# Mutating a helical minibinder against a CBS domain protein

The target is a CBS domain-containing protein from Actinomycetota, possibly represented here by a single domain: MFVQDIMVSDLVTIGPSASIADAAAVMLQKGTTSLFVTHSDKLLGIITDSDILYSVVAQGFAPTEHQIWEFMDFNPPIANPGMDILALISLMDRYRLTKLPVIEEGKLIGTVTLADIAAKLDLM

The starting design is a minibinder of 74 residues: KKKKKKKLKKPKTIAERRKELKEIIEEIIELFDESDETGEDYSEELKELMEWAQEDAKKLKEIAKKEKKKKKKQ

In silico complex, binder last:
């Protein structure tokens, strides 16, 4: 079983120059705790609810006055379509992430989540 | 985009790291746009810029943690 067998193409993304307040609003609207930060179809990084809480709000920064690029993670782990599921699980565990971008030929083409893996295993 | 890191350095300020990070992001976006326009592969340069940006981002976040040595009256 490979990442391509379980990945989804429904991407929740945001631009690097959007405000931190915009990032939080998108997370709320989409029911997600992380967003892929993109320029066109290229991945720049990831921003999480933890980033907003601990690096922005807890530090006294105004979410409306700061942009996503100031706080995002620039070098997140990535998956590729041919990655084995066991390797994917190990990568998620190592970085303590439940959602990874799927990159092919430098382009963000999908998302893979631990929930997607679990759903596929339940069908067995 | 001939950027050189100085070997001699004093501690960078928050403002200096934010400015550097913004410049790195602008360069990354420029390479993305050039790749889309020309088809050129900038994968190695982009990897180096992303790592550099991540270092600046980590340093900015470390400032939020340094108050742990805050002395309280003994």
């Amino acid at each position: 079983m490979f990442v391509q067998d379980i990945m989804v193409s429904d991407l929740v993304t945001i631009g690097p120059s959007a405000s931190i307040a915009d990032a939080a609003a998108v997370m709320l609207q989409k029911g997600t705790t992380s967003l892929f930060v993109t320029h066109s179809d290229k991945l720049l990084g990831i921003i999480t609810d933890s980033d907003i809480l601990y690096s922005v709000v807890a530090q006294g920064f105004a979410p409306t006055e700061h942009q996503i690029w100031e706080f995002m993670d620039f070098n997140p782990p990535i998956a590729n379509p041919g990655m084995d599921i066991l390797a994917l699980i190990s990568l998620m565990d190592r970085y303590r992430l439940t959602k990874l971008p799927v990159i092919e030929e430098g382009k963000l083409i999908g998302t893979v989540t631990l929930a997607d893996i679990a759903a596929k295993l339940d069908l067995m | 985009k001939k950027k050189k890191k100085k070997k001699l350095k004093k501690p960078k300020t928050i403002a200096e790291r934010r400015k550097e990070l913004k410049e790195i992001i602008e360069e990354i976006i420029e390479l993305f746009d050039e790749s889309d326009e020309t088809g050129e592969d900038y994968s190695e340069e982009l990897k180096e810029l992303m790592e550099w940006a991540q270092e600046d981002a980590k340093k900015l976040k470390e400032i939020a943690k340094k108050e742990k040595k805050k002395k309280k009256k003994q």

The site includes a strand region around His39, Lys42 and Leu44, helical residues such as Gln59, Trp69, Glu70 and Phe71, and loops bearing Phe61, Asp73, Phe74 and Asn75. The binder's first helix lies along Trp69, Phe74 and the strand region, while its second meets Leu44, Phe71 and the Asp73 to Asn75 loop. All structures and binding effects described here come from computation rather than experiment.

## Trial 1: R18H, I28R, M50Y and A53W

With R18H, I28R, M50Y and A53W together, the binder is predicted to bind far worse. No reliable pose emerges, so only the old contacts offer clues. Binder Arg18 forms a salt bridge with target Glu70, Ile28 and Met50 rest against target Leu44, and Ala53 meets target Phe74. Lost charge pairing and crowding are both plausible, but cannot be separated. The starting sequence remains the working design.

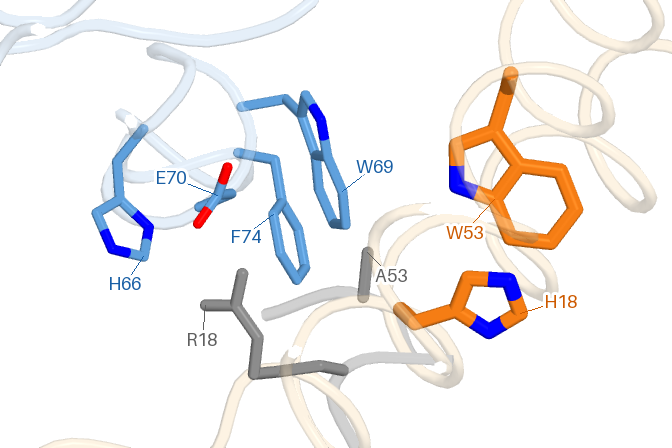
R18H and A53W near target His66, Trp69, Glu70 and Phe74, with old side chains in gray, new ones in orange and target residues in blue. Each close-up shows one of several predicted models, with close polar atoms joined by dashes; the description keeps to bonds found in a majority of the models.

## Trial 2: K61H

K61H, in the second helix, is predicted to bind worse and is dropped. The lysine forms a salt bridge with target Asp51, lies against target Phe71 and hydrogen-bonds to its backbone. Histidine only grazes target Ser55. Being shorter and mostly uncharged, it probably cannot replace the lysine's long reach and charged tip.

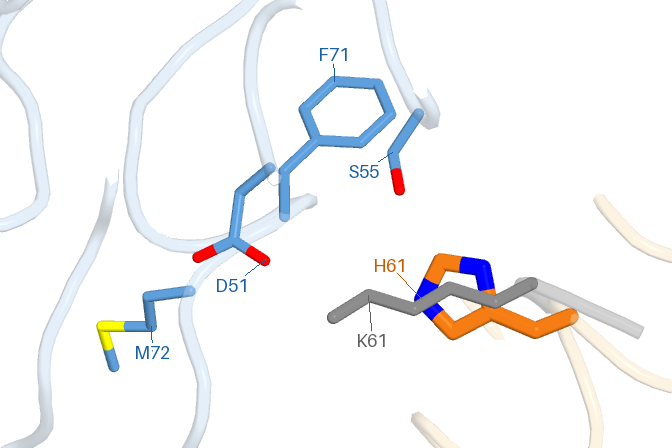
K61H with target Asp51, Ser55, Phe71 and Met72.

## Trial 3: R18E, D36Q, K61E and A64V

Combining R18E, D36Q, K61E and A64V gives far worse predicted binding, with no dependable pose. The charge reversals at binder positions 18 and 61 would turn salt bridges with target Glu70 and Asp51 into repulsions. D36Q removes a like charge near target Asp41 but also the salt bridge to target Lys42, while the replaced Ala64 only brushes target Gln59. None is isolated or kept.

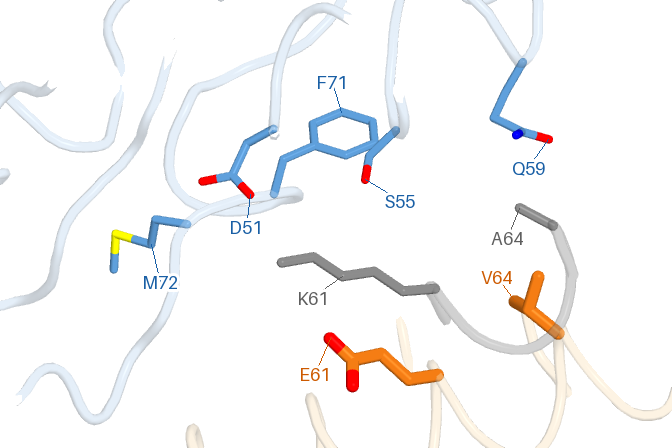
K61E and A64V with target Asp51, Ser55, Gln59, Phe71 and Met72.

## Trial 4: A64Y

The A64Y variant is predicted to bind far better and becomes the working design. Where alanine scarcely reaches the target, tyrosine settles against target Phe61 and Phe71 and hydrogen-bonds to Glu70. An aromatic ring with a polar tip seems well suited to this mixed patch. Nearby, binder Leu60 gains contact with target Glu70, and target Asp73 trades its hydrogen bond with binder Gln54 for a salt bridge with Lys61.

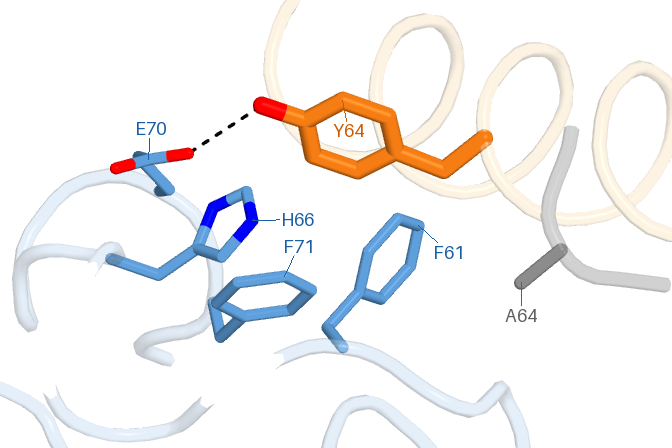
A64Y with target Phe61, His66, Glu70 and Phe71, the old binder superimposed on the new pose.

## Trial 5: A57S

A57S leaves predicted binding about the same. Both alanine and serine sit against target Phe74 from the second helix, suggesting that a small side chain fits here with or without a hydroxyl. The working design retains alanine.

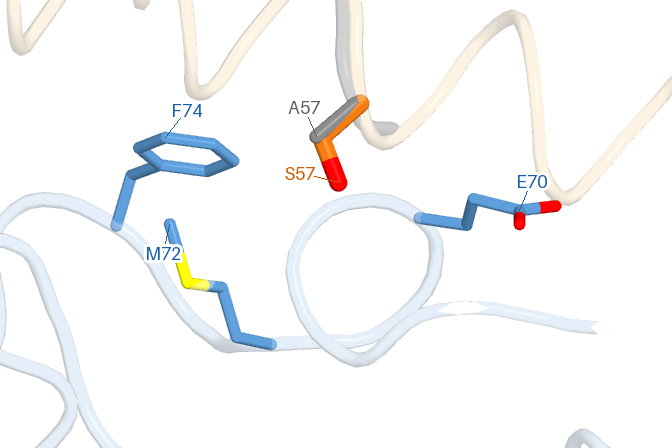
A57S with target Glu70, Met72 and Phe74.

## Trial 6: I28F, A53V, Y64V and K68Q

A variant carrying I28F, A53V, Y64V and K68Q is predicted to bind far worse and is discarded. Its placement is uncertain. Valine cannot reproduce the ring or hydrogen bond of binder Tyr64, but the other mutations also alter contacts: Ile28 with target Leu44, Ala53 with target Phe74, and Lys68 with target Gln59 and Phe61.

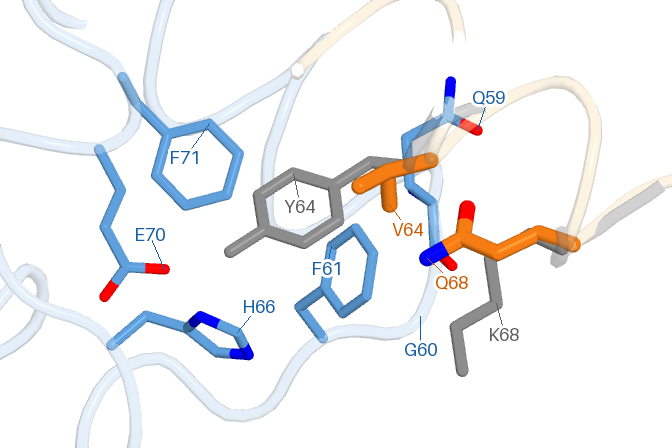
Y64V and K68Q with target Gln59, Gly60, Phe61, His66, Glu70 and Phe71, the variant overlaid on the earlier design's pose.

## Trial 7: M50T

Predicted binding is worse with M50T, so methionine stays. Binder Met50 touches target Leu44 and Asn75, whereas the shorter threonine touches Phe74 and Asn75. Binder Gln54 gains contacts with target Asp73 and Phe74, but the Leu60 contact with target Glu70 and the Lys61 salt bridge with target Asp73 disappear. The cost may lie in a small resettling of the second helix as well as in the shorter side chain.

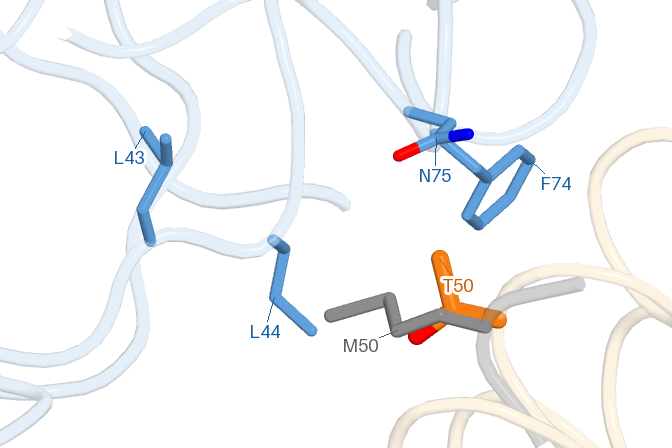
M50T with target Leu43, Leu44, Phe74 and Asn75.

## Trial 8: L21Y, E51L, Q54W and Y64F

Together, L21Y, E51L, Q54W and Y64F are predicted to bind far worse, and none is adopted. No trustworthy complex is obtained. Large rings replace binder Leu21, which fits against target Trp69 and Phe74, and Gln54, which hydrogen-bonds to the Phe74 backbone. Binder Glu51 has only marginal contact with target Asn75 to lose, while Y64F deletes the hydroxyl available to target Glu70.

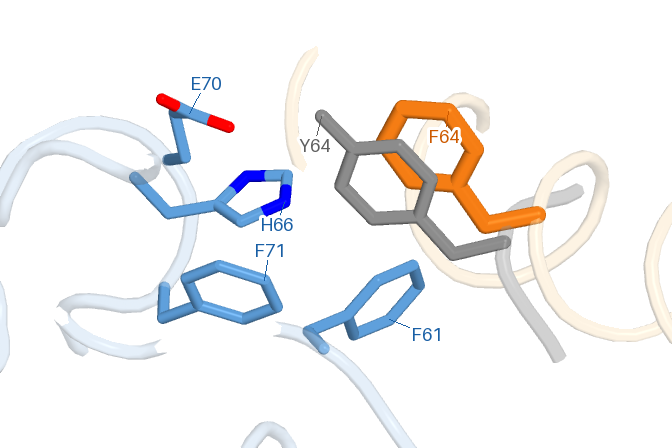
Y64F with target Phe61, His66, Glu70 and Phe71.

## Trial 9: Y64F

On its own, Y64F is also predicted to bind far worse. The new ring still meets target Phe61, but the Glu70 hydrogen bond and the Phe71 contact are gone, and binder Leu60 loses target Glu70. Since only a hydroxyl has been removed, that group probably both bonds to the target and positions the ring. Tyrosine is retained.

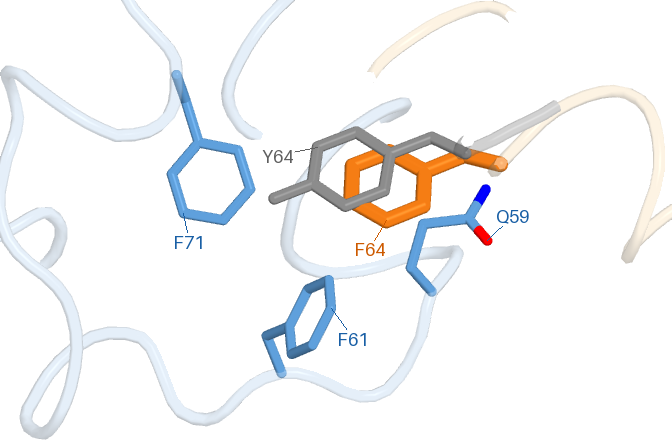
Y64F with target Gln59, Phe61 and Phe71, the old binder superimposed on the new pose.

## Trial 10: I29V, F32Y, E51V and Q54M

The set I29V, F32Y, E51V and Q54M yields far worse predicted binding and is set aside. Binder Val29 keeps target His39, but Tyr32 loses it while still touching Lys42 and Leu44. Val51 makes no lasting contact, and Met54 lies against target Phe74 without glutamine's backbone hydrogen bond. Binder Ile25 gains target Pro16, while Leu21, Ile28 and Met50 lose target Phe74, Leu44 and Asn75, respectively. The loosening appears to be spread over both helices.

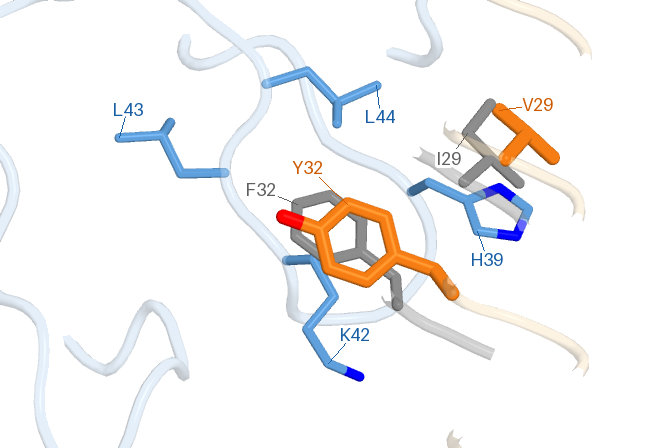
F32Y and I29V with target His39, Lys42, Leu43 and Leu44.

## Trial 11: L21F, I28L, D33I and Q54I

With L21F, I28L, D33I and Q54I, the design is predicted to bind far worse, and it is not carried forward. The pose is unresolved. Isoleucine side chains cannot make the hydrogen bonds that binder Asp33 and Gln54 form with target His39 and the Phe74 backbone. The other mutations reshape hydrophobic contacts with target Trp69, Phe74 and Leu44, and could equally contribute.

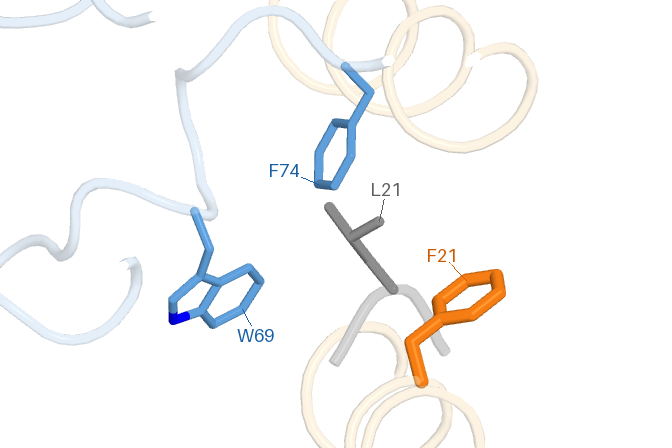
L21F with target Trp69 and Phe74, the variant overlaid on the earlier design's pose.

## Trial 12: Y64N

Y64N is predicted to bind far worse than the working design, which stands. Asparagine keeps contact with target Phe61 but not with Phe71 or Glu70, and binder Leu60 again loses Glu70. Polarity alone thus seems insufficient, probably because the polar group must be held out at the length of a tyrosine.

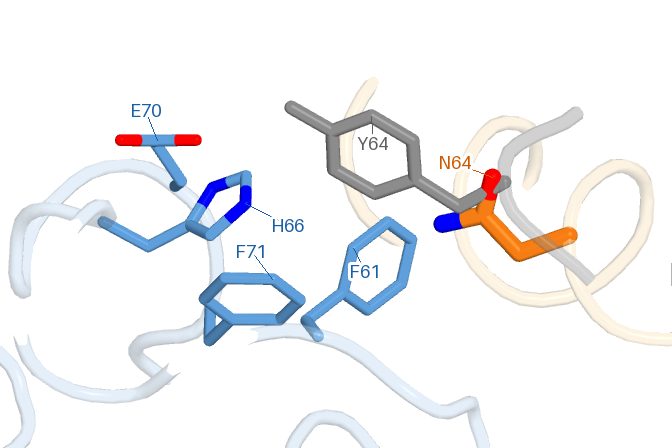
Y64N with target Phe61, His66, Glu70 and Phe71.

## Trial 13: I25Q, A57F, L60I and Y64S

Far worse binding is predicted for I25Q, A57F, L60I and Y64S, which are all dropped. Without a credible pose, the explanation is tentative. Glutamine brings polarity to binder position 25, against target Trp69 and Phe74, and Phe57 may crowd Phe74. L60I alters a contact with target Glu70, while Ser64 offers a hydroxyl without tyrosine's reach.

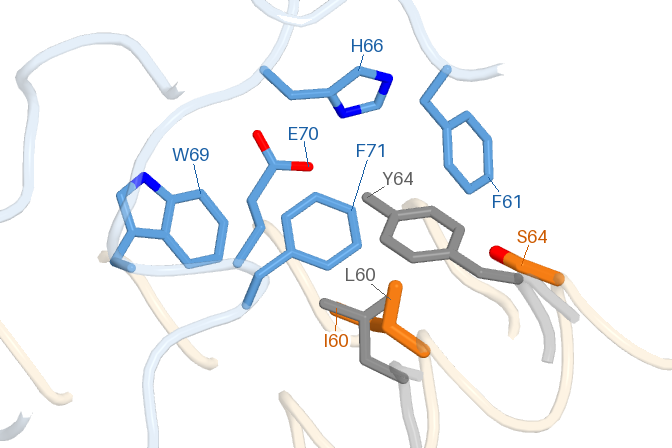
Y64S and L60I with target Phe61, His66, Trp69, Glu70 and Phe71, the variant overlaid on the earlier design's pose.

## Trial 14: I25L, D56Q, A57S and K68F

The combination of I25L, D56Q, A57S and K68F is predicted to bind better, and all enter the working design. Binder Leu25 keeps target Trp69 and Phe74 and adds Pro16 and Leu44. Phe68 meets target Gln59 and Gly60, where lysine met Gln59 and Phe61. Position 56 makes no stable contact before or after, and Ser57 stays against target Phe74.

Binder Gln54 also regains its hydrogen bond to target Asp73 and lies against Asp73 and Asn75, while Ile28, Phe32 and Met50 lose target Leu44, His39 and Asn75, respectively. The broader packing of Leu25 is a plausible source of the gain, but only A57S has been tried alone, with little effect.

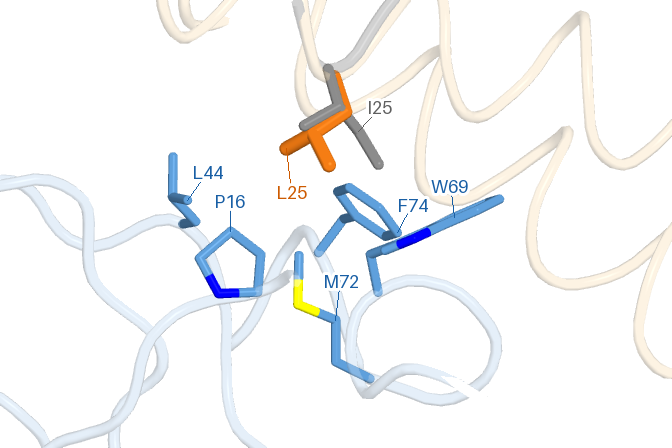
I25L with target Pro16, Leu44, Trp69, Met72 and Phe74.

## Trial 15: L25R, A53L, K61A and Y64Q

Introducing L25R, A53L, K61A and Y64Q makes predicted binding far worse, and the working design is unchanged. The binder adopts a different pose, in which Arg25 only skims target Trp69 and Leu53 meets Trp69 instead of Phe74. Neither Ala61 nor Gln64 holds a persistent contact. Putting a charge in the hydrophobic center while removing the partners of target Phe71 probably undoes the original fit.

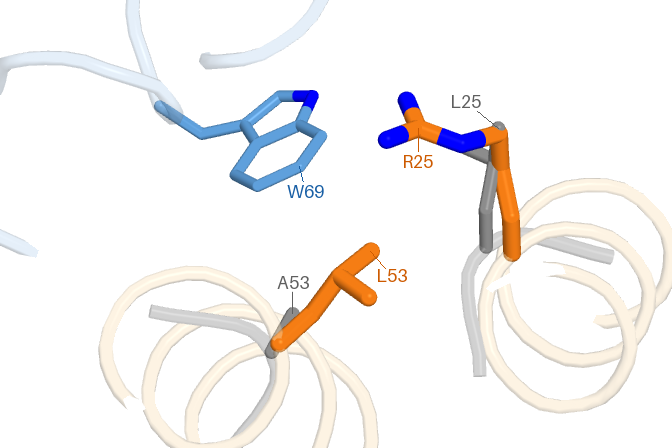
L25R and A53L with target Trp69, the old binder superimposed on the new pose.

## Trial 16: K58E

K58E makes little difference to predicted binding and is not retained. Neither side chain at this second-helix position engages the target consistently, which may explain why a charge reversal is tolerated. Binder Gln54 loses its hydrogen bond to target Asp73 without evident cost.

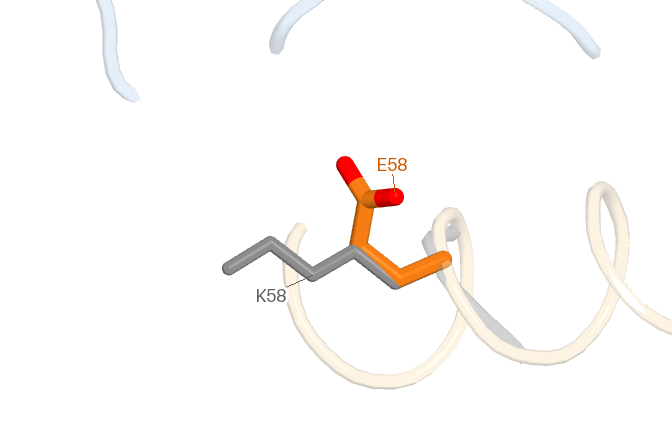
K58E, with no target residue close enough to be drawn.

## The final design and what the target favors

The best design is that of trial 14, carrying I25L, D56Q, A57S, A64Y and K68F. It has a confidently modelled interface and is predicted to bind far better than the start.

Its sequence is: KKKKKKKLKKPKTIAERRKELKEILEEIIELFDESDETGEDYSEELKELMEWAQEQSKKLKEIYKKEFKKKKKQ

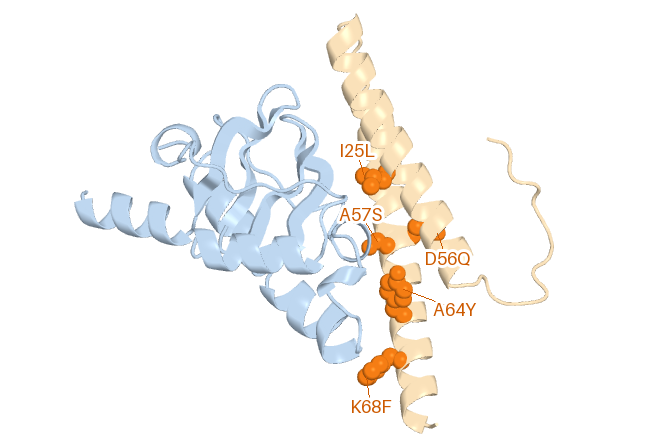
The final complex, with the target in pale blue, the binder in pale orange and side chains that differ from the start as orange spheres.

The predictions most clearly favor tyrosine at binder position 64, with its ring against target Phe61 and Phe71 and its hydroxyl toward Glu70. Single mutations also support lysine over histidine at 61, beside target Phe71, and methionine over threonine at 50, although Met50 is no longer an interface contact in the final model.

The remaining preferences rest mainly on modelled contacts and combined mutations. Target Trp69 and Phe74 appear to suit aliphatic side chains at binder positions 21 and 25 and small ones at 53 and 57. Binder Ile29 and Phe32 cover target Leu44, and Phe68 is accommodated by target Gln59 and Gly60. Around these, binder Arg18, Asp33, Asp36 and Gln54 supply polar partners for target Glu70, His39, Lys42 and the Phe74 backbone, respectively.

The predictions argue against shortening Tyr64 or removing its hydroxyl. More tentatively, they disfavor polar or charged residues at binder position 25, added bulk at 21, 53 and 57, acidic residues at 18 and 61, and hydrophobic replacements for Asp33 and Gln54.